Student: The target is pyridoxamine 5'-phosphate oxidase from Crossiella: MPMPVQDRIEFLAAPRVAILAVTRENRGPLAVPVWYDFRDGEVLVWTRSSSRKALLIRKAGRFTLAVQHPEPPYGYVTVEGPVTTWQPDPARADLVRLTTRYLPADAAARFVDNTRTPDAVLLGMRPESWISGSPAS

The starting binder is a nanobody: ELQLVESGGGLVQAGGSLTVSCAASGRTISTYDMGWSRQAPGKERELVAVITFLGSTNYADTVKGRFTISRDNAKNTLYLQMNSLKPEDTAMYYCAARFPPIDDNTYWGQGTQVTVSG

Backbone model:
């Protein structure tokens, strides 16, 4: 059962660990867990430009992001679309905002300062395709 | 870049105990999921223990109750305490670090040899 439009937007907006998927030539897609933010209709992912996901996304120009509720009642949202933002050396505040979805604010600031690299990149994707499901009750 | 160096391996008798260490440099380990893997001669590398950056641990069934993974953030060092050692625990022990949500590379050390005799 597809979710109503508002419900799938709210589902995606919650701070869930997502699976990012991106095509590979002559293989199944790369699929890896990511932290993300959802802001102004755009999915944002912080990674390194040298990561496998970033190299593949640069080539494909698109990626898929899937999130789920891991316990009953199960639900999921999957979005796919073009990369709309590729921002090297992203602002600290943007990384802290994303990370604060997953960690308390003081821990998130320390995490960003300890984890970011000179090749950090913030990737943005604007969803074109939505797939969602939840069990009927 | 994150670099990992294992130490503390050696020869130990069956039933004995040993601690191996993994010193990290270039970055703090406090933000990484860390783990130990081992490889015996002629066998594939196998995962032994994992500690997440939030402190959750998981162990291979073959070592549960005998091995303990821990980290010391002040020393930027990961540990594996190995008790009740068996000849089957003989292997090269490798430290690894990963945090796929940000960086999907895996960083490996060079390994330290543990040999259990008798």
């Amino acid at each position: 059962m597809p979710m109503p439009v508002q419900d799938r937007i709210e589902f995606l907006a919650a701070p869930r660990v997502a699976i990012l998927a991106v095509t590979r030539e002559n293989r199944g897609p790369l699929a890896v867990p990511v932290w993300y933010d959802f802001r102004d209709g755009e999915v944002l992912v912080w990674t390194r430009s040298s990561s496998r996901k970033a190299l593949l996304i640069r080539k494909a120009g698109r990626f898929t992001l899937a999130v789920q509720h891991p316990e009953p009642p199960y639900g999921y949202v999957t979005v796919e679309g073009p990369v709309t933002t590729w921002q090297p050396d992203p602002a600290r505040a943007d990384l802290v905002r994303l990370t604060t979805r997953y960690l308390p604010a003081d821990a998130a600031a320390r995490f960003v300062d300890n984890t970011r690299t000179p090749d950090a990149v913030l990737l943005g994707m604007r969803p074109e395709s939505w797939i969602s499901g939840s069990p009927a009750s | 870049e994150l670099q990992l160096v294992e130490s503390g391996g050696g020869l130990v008798q069956a039933g004995g105990s040993l601690t191996v260490s993994c010193a990290a440099s270039g970055r703090t380990i406090s933000t990484y999921d860390m783990g130990w893997s081992r490889q015996a001669p002629g066998k594939e590398r196998e995962l032994v223990a994992v500690i997440t950056f939030l402190g959750s641990t998981n162990y291979a069934d073959t070592v549960k109750g005998r091995f303990t993974i821990s980290r010391d953030n002040a020393k930027n060092t990961l540990y594996l305490q190995m008790n009740s050692l068996k000849p089957e625990d003989t292997a090269m022990y490798y430290c690894a670090a990963r945090f796929p949500p940000i960086d999907d590379n895996t960083y490996w050390g060079q390994g330290t040899q543990v040999t259990v005799s008798g």

How does it sit?

Tutor: Every structure and binding outcome here is a computed prediction, not a measurement. Numbering runs sequentially along each chain, without an antibody scheme.

In the binder's CDR3, F99 through I102 lie against target P33, V34, W35, W46 and F111. Binder D103 and D104 form salt bridges with target R48 and K53, respectively. CDR2's F53 meets target W35 and F111, CDR1's T31 meets target F111 and T115, and framework E1 pairs with target R48.

Student: Predict the consequence of D103W with Y107F for target engagement.

Tutor: Probably far weaker engagement, with no reliable pose. Target R48 has a salt bridge to binder D103 and a hydrogen bond to binder Y107. The mutations remove both the carboxylate and the hydroxyl, plausibly leaving that arginine poorly partnered.

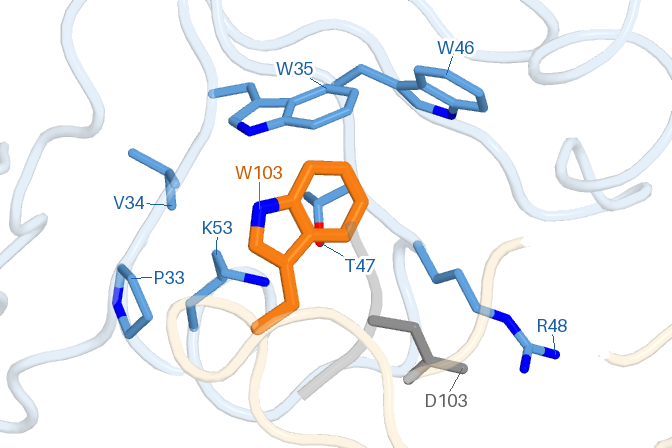
D103W is overlaid on the incumbent's pose near target W46 and R48, with the old side chain gray, the new orange and target residues blue. Each close-up shows one of several predicted models, with close polar atoms joined by dashes; the text counts only contacts that most of the models share.

Student: Is T28S something I'd regret ordering, binding-wise?

Tutor: Probably; predicted binding gets worse. In CDR1, threonine only grazes target N114, while the smaller serine rests against it. That closer contact doesn't explain the loss.

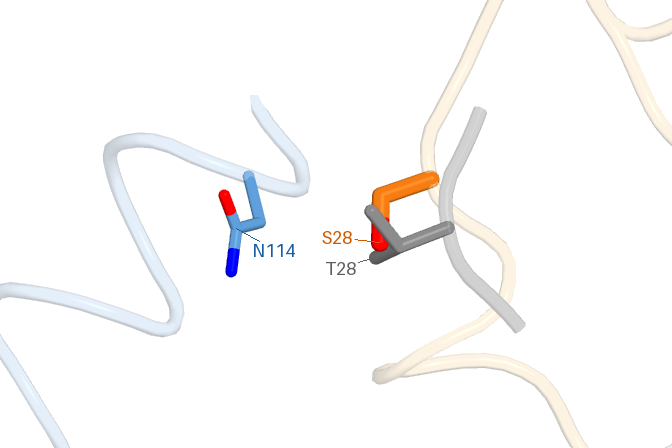
T28S is shown beside target N114.

Student: What is the expected affinity change for the P101A, D104S variant?

Tutor: A large predicted decrease, with no dependable placement. Binder P101 lies on target V34 and W35, while binder D104 engages target K53's charge and the backbone of target R52 and K53. Alanine may loosen the loop and serine lacks the charge, so either could be responsible.

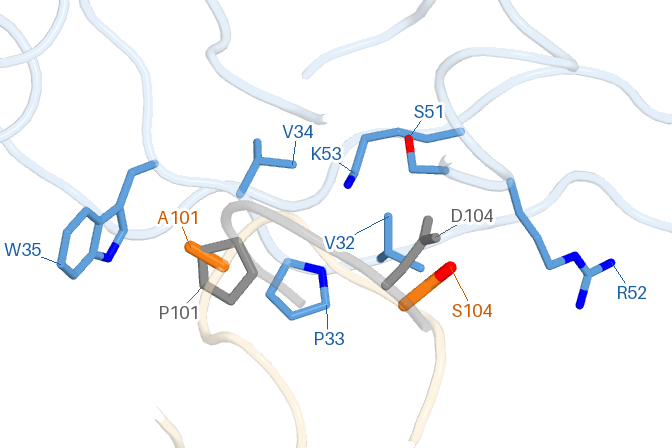
P101A and D104S are overlaid on the incumbent's pose near target V34, W35, R52 and K53.

Student: Suppose someone swapped in T31S and D103R. Would that be an upgrade for binding?

Tutor: No, a large predicted downgrade, and the pose is uncertain. Serine drops a methyl group where binder T31 meets target F111. Arginine replaces the acid facing target R48 with a like charge, so repulsion is a plausible contributor.

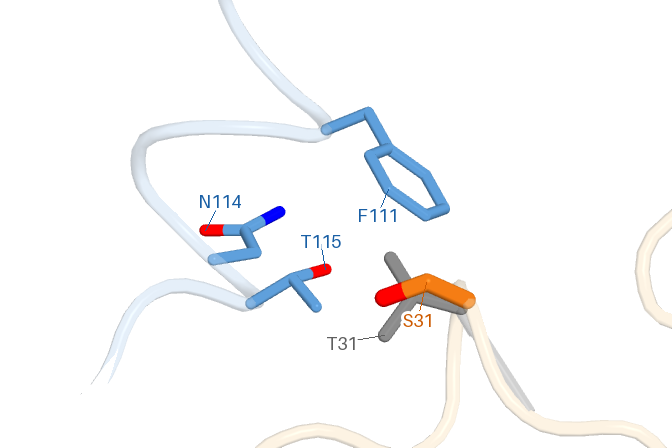
T31S is overlaid on the incumbent's pose near target F111, N114 and T115.

Student: Hypothetically, would F99N make this binder worse at binding the target or better?

Tutor: Better, by prediction, so it becomes the incumbent. The CDR3 phenylalanine lies against target W35 and F111, whereas asparagine just brushes target F111 and T115. Elsewhere, binder T28 and S30 gain contacts with target N114, and binder D104 gains a salt bridge to target R52, although packing on target P33 and V34 loosens. A smaller residue may let the loops settle differently.

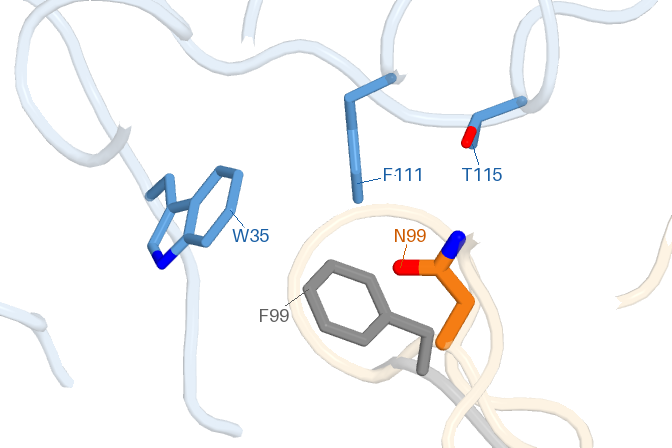
F99N is shown with target W35, F111 and T115.

Student: Any binding penalty from R27K with N99S?

Tutor: Yes, a large predicted penalty, without a trustworthy pose. CDR1's R27 hydrogen-bonds to the backbone of target N114 and T115. Lysine keeps the charge but may not span those sites as arginine's broad guanidinium does. Shortening binder N99 could also contribute.

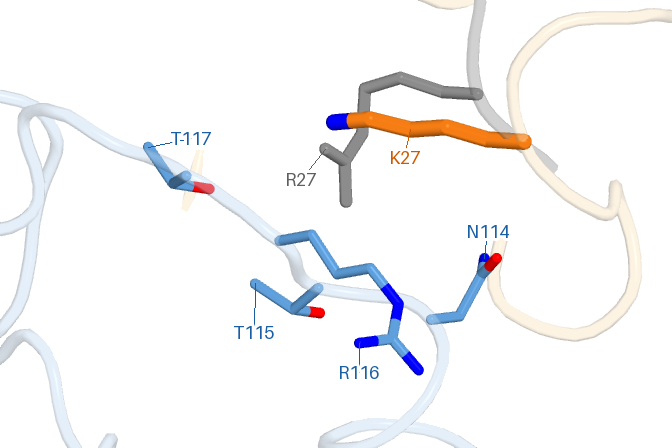
R27K is shown with target N114, T115, R116 and T117.

Student: Predict what F53L with I102N does to target engagement.

Tutor: Probably much weaker engagement, and no clear pose emerges. Binder F53 covers target L103 and F111, and binder I102 nestles among target W46, T47, F111 and T115. Losing an aromatic ring and putting an amide in largely hydrophobic surroundings could both be costly.

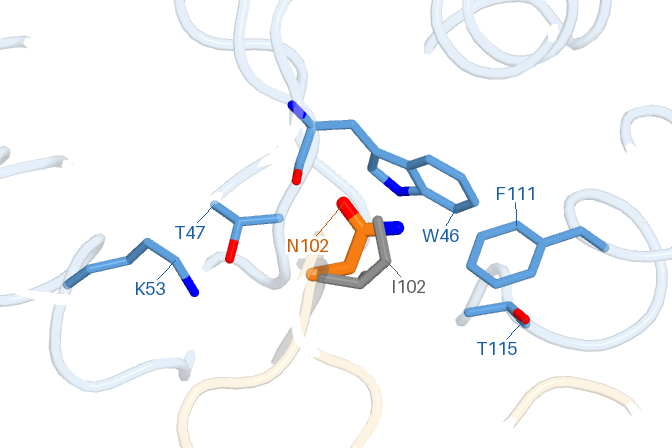
I102N is shown among target W46, T47, F111 and T115.

Student: Would I regret ordering T28S with P100W?

Tutor: No, predicted binding improves, and both mutations enter the incumbent. Binder P100 hardly reaches target P33, but tryptophan spreads across target V17, P33, V34 and W35. Binder I102 also gains a backbone hydrogen bond to target R48, while losing one to target K53. Binder S28 only skims target N114. Since T28S alone fares worse in the starting design, covering the hydrophobic patch is the likelier benefit, though P100W isn't tested separately.

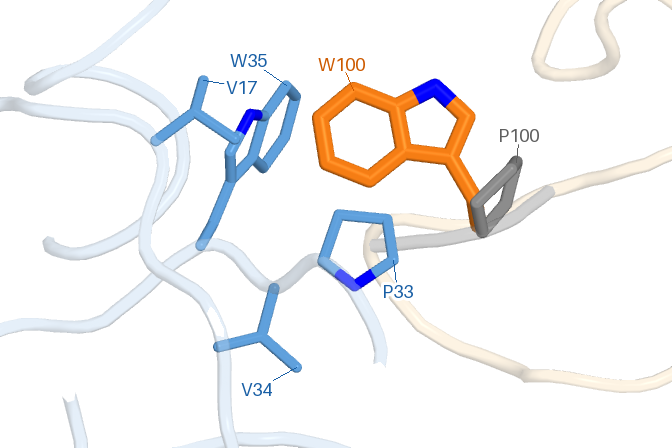
P100W is shown with target V17, P33, V34 and W35.

Student: What affinity change is expected for R98T with N99F?

Tutor: A predicted decrease. Neither arginine nor threonine at binder position 98 keeps contact with the target. Restoring phenylalanine at 99 adds packing on target F111 and T115, so the contacts don't explain the decline, but it agrees with the earlier preference for asparagine.

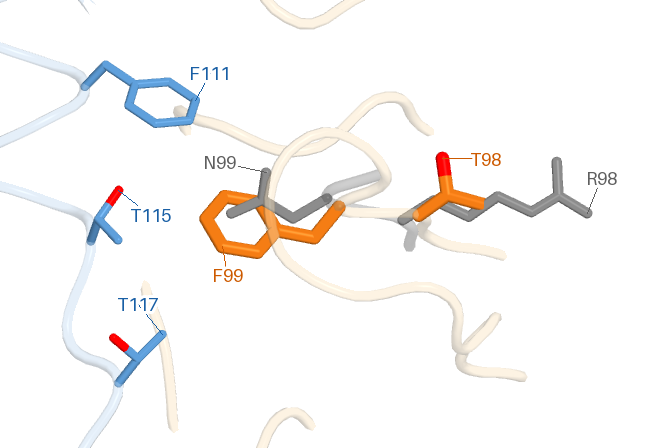
N99F and R98T are shown with target F111, T115 and T117.

Student: Suppose S28H and N105Y went in. An upgrade for binding?

Tutor: No, more of a wash in the predictions, so the incumbent stays. Histidine rests more fully on target N114, while CDR3 position 105 only grazes target R52 with either side chain.

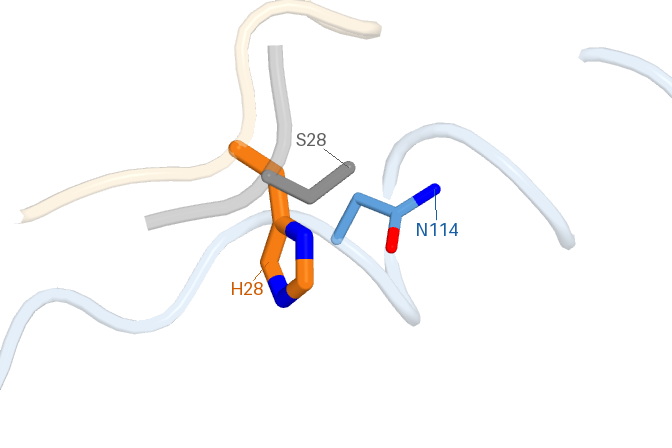
S28H is shown beside target N114.

Student: Hypothetically, would L54I with N99P make binding worse or better?

Tutor: Worse, as modelled. CDR2's L54 loses its light touch on target L103 and A107, and binder position 99 loses its touch on target F111. Binder I102's backbone bond to target R48 also goes, despite other contacts forming. Proline's constrained backbone may reshape CDR3.

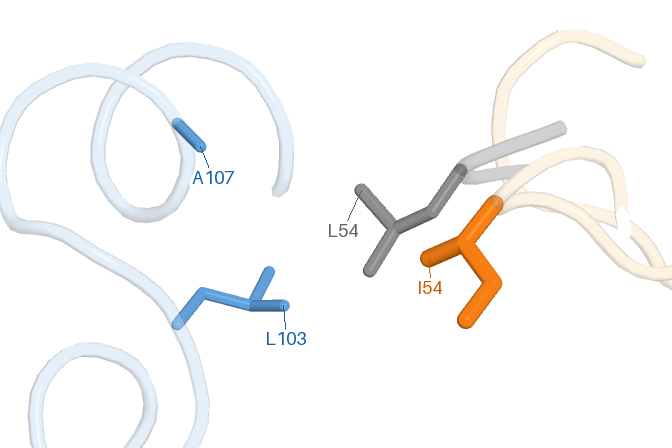
L54I is shown with target L103 and A107.

Student: Any binding penalty from D104E?

Tutor: Yes, a penalty is predicted. Binder D104 forms salt bridges with target R52 and K53; glutamate keeps only the latter. Target R48 also loses its links to binder E1 and I102. With charge unchanged, the extra methylene seems to spoil the fit.

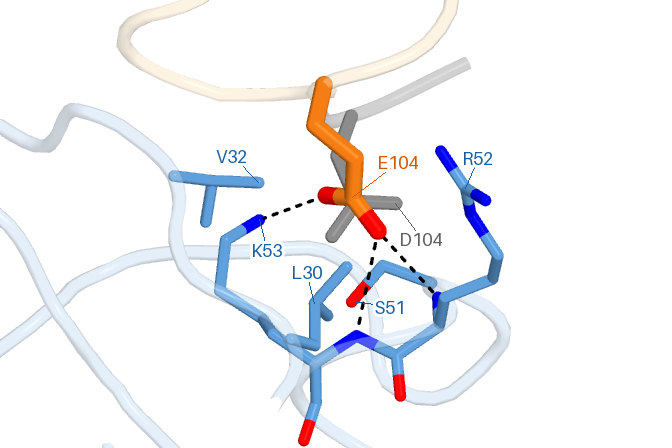
D104E is shown with target V32, S51, R52 and K53.

Student: Predict the consequence of T31W with P101Y for engagement.

Tutor: Probably far weaker engagement. Binder W31 adds target R110 to its position's contacts, and binder Y101 extends beyond target W35 onto V17, P33 and V34. However, binder W100 loses target V17 and V34, suggesting that the neighboring rings compete for one patch. Binder S30's hydrogen bond to target N114 disappears too.

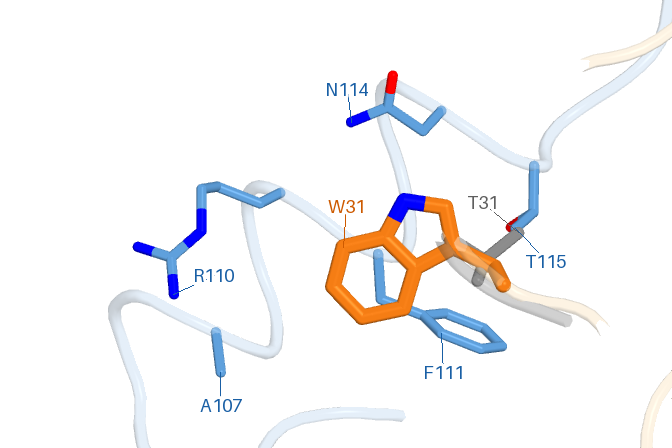
T31W is shown with target R110, F111 and N114.

Student: Is T31F with Y107V an order I'd regret?

Tutor: No, it improves predicted binding and becomes the incumbent. Binder T31 touches target F111 and N114, whereas phenylalanine lies against target L103, R110 and F111, a surface that plausibly suits a nonpolar ring. Valine gives up binder Y107's hydrogen bond to target R48. Meanwhile, binder R27 leaves the like charge of target R48 and bonds to the backbone of target N114 and R116. Neither mutation can take sole credit.

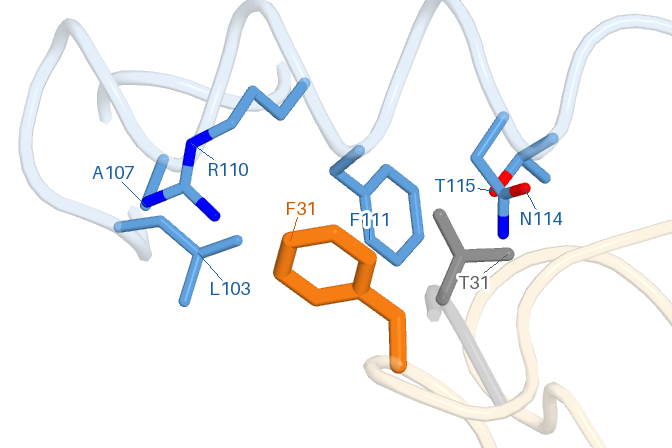
T31F is shown with target L103, R110, F111 and N114.

Student: What is the expected affinity change for I102T with D104Y?

Tutor: A large computed decrease. Threonine keeps isoleucine's backbone bond but no longer packs against target T47 or T115. Tyrosine lies on target V32 and P33, abandoning aspartate's salt bridge and hydrogen bonds around target R52 and K53. The new packing apparently cannot repay those losses.

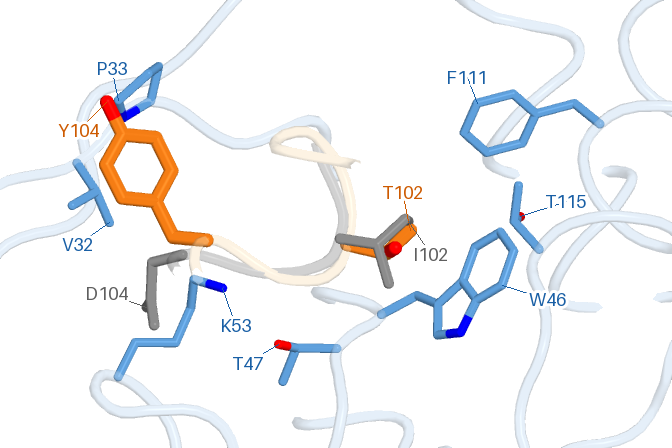
I102T and D104Y are shown with target V32, P33, W46, K53 and F111.

Student: Suppose someone swapped in S28Y and I102E. Would that upgrade binding?

Tutor: No, a steep predicted downgrade, with no convincing pose. Glutamate would put a charge where binder I102 sits against target W46 and F111, and burying charge is usually costly. Tyrosine adds bulk where binder S28 hydrogen-bonds with target N114, which might also matter.

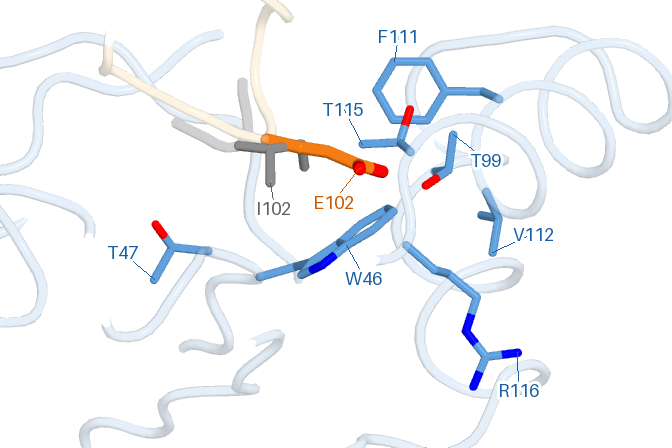
I102E is overlaid on the incumbent's pose among target W46, T47, F111 and T115.

Student: Hypothetically, would R27L make this a worse binder or a better one?

Tutor: Far worse, by prediction. Leucine touches target N114, but its side chain cannot donate arginine's hydrogen bonds to the backbone of target N114 and R116. Binder F53, N99 and I102 lose contacts too, suggesting that this arginine helps seat the wider interface.

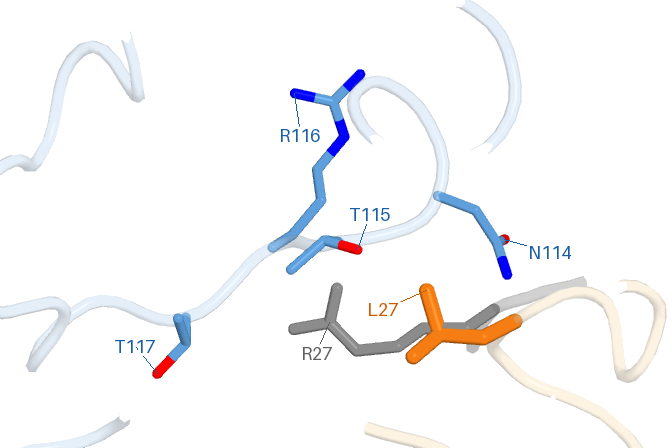
R27L is shown with target N114, T115, R116 and T117.

Student: Which design comes out best overall?

Tutor: The incumbent carrying T28S, T31F, F99N, P100W and Y107V. Its interface is confidently modelled, and its predicted binding is far better than the starting design's.

Its sequence is: ELQLVESGGGLVQAGGSLTVSCAASGRSISFYDMGWSRQAPGKERELVAVITFLGSTNYADTVKGRFTISRDNAKNTLYLQMNSLKPEDTAMYYCAARNWPIDDNTVWGQGTQVTVSG

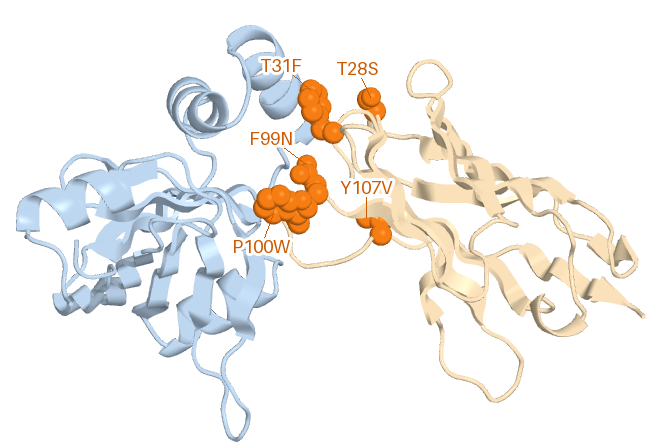
The final complex shows the target in pale blue and the binder in pale orange, with side chains that differ from the start as orange spheres.

Student: What does this target want from a binder?

Tutor: The predictions favor a hydrophobic center with well-placed polar groups around it. In CDR3, W100 covers the target's V17 and P33 to W35 patch, binder P101 stays compact beside it, and binder I102 fits against target W46 and F111. Short acids at binder 103 and 104 meet target R48 and the R52–K53 site. Asparagine is preferred to phenylalanine at binder 99. In CDR1, the favored design uses R27 to hydrogen-bond to the target's backbone and F31 to cover target L103, R110 and F111.

They disfavor leucine at binder 27 and even glutamate at 104. With less certainty, because those mutations come in pairs, they also disfavor losing the acid at binder 103, polar or charged residues at 102, and a bulky ring at 101 beside W100. Extra contact alone is a poor guide, so check what each new side chain displaces.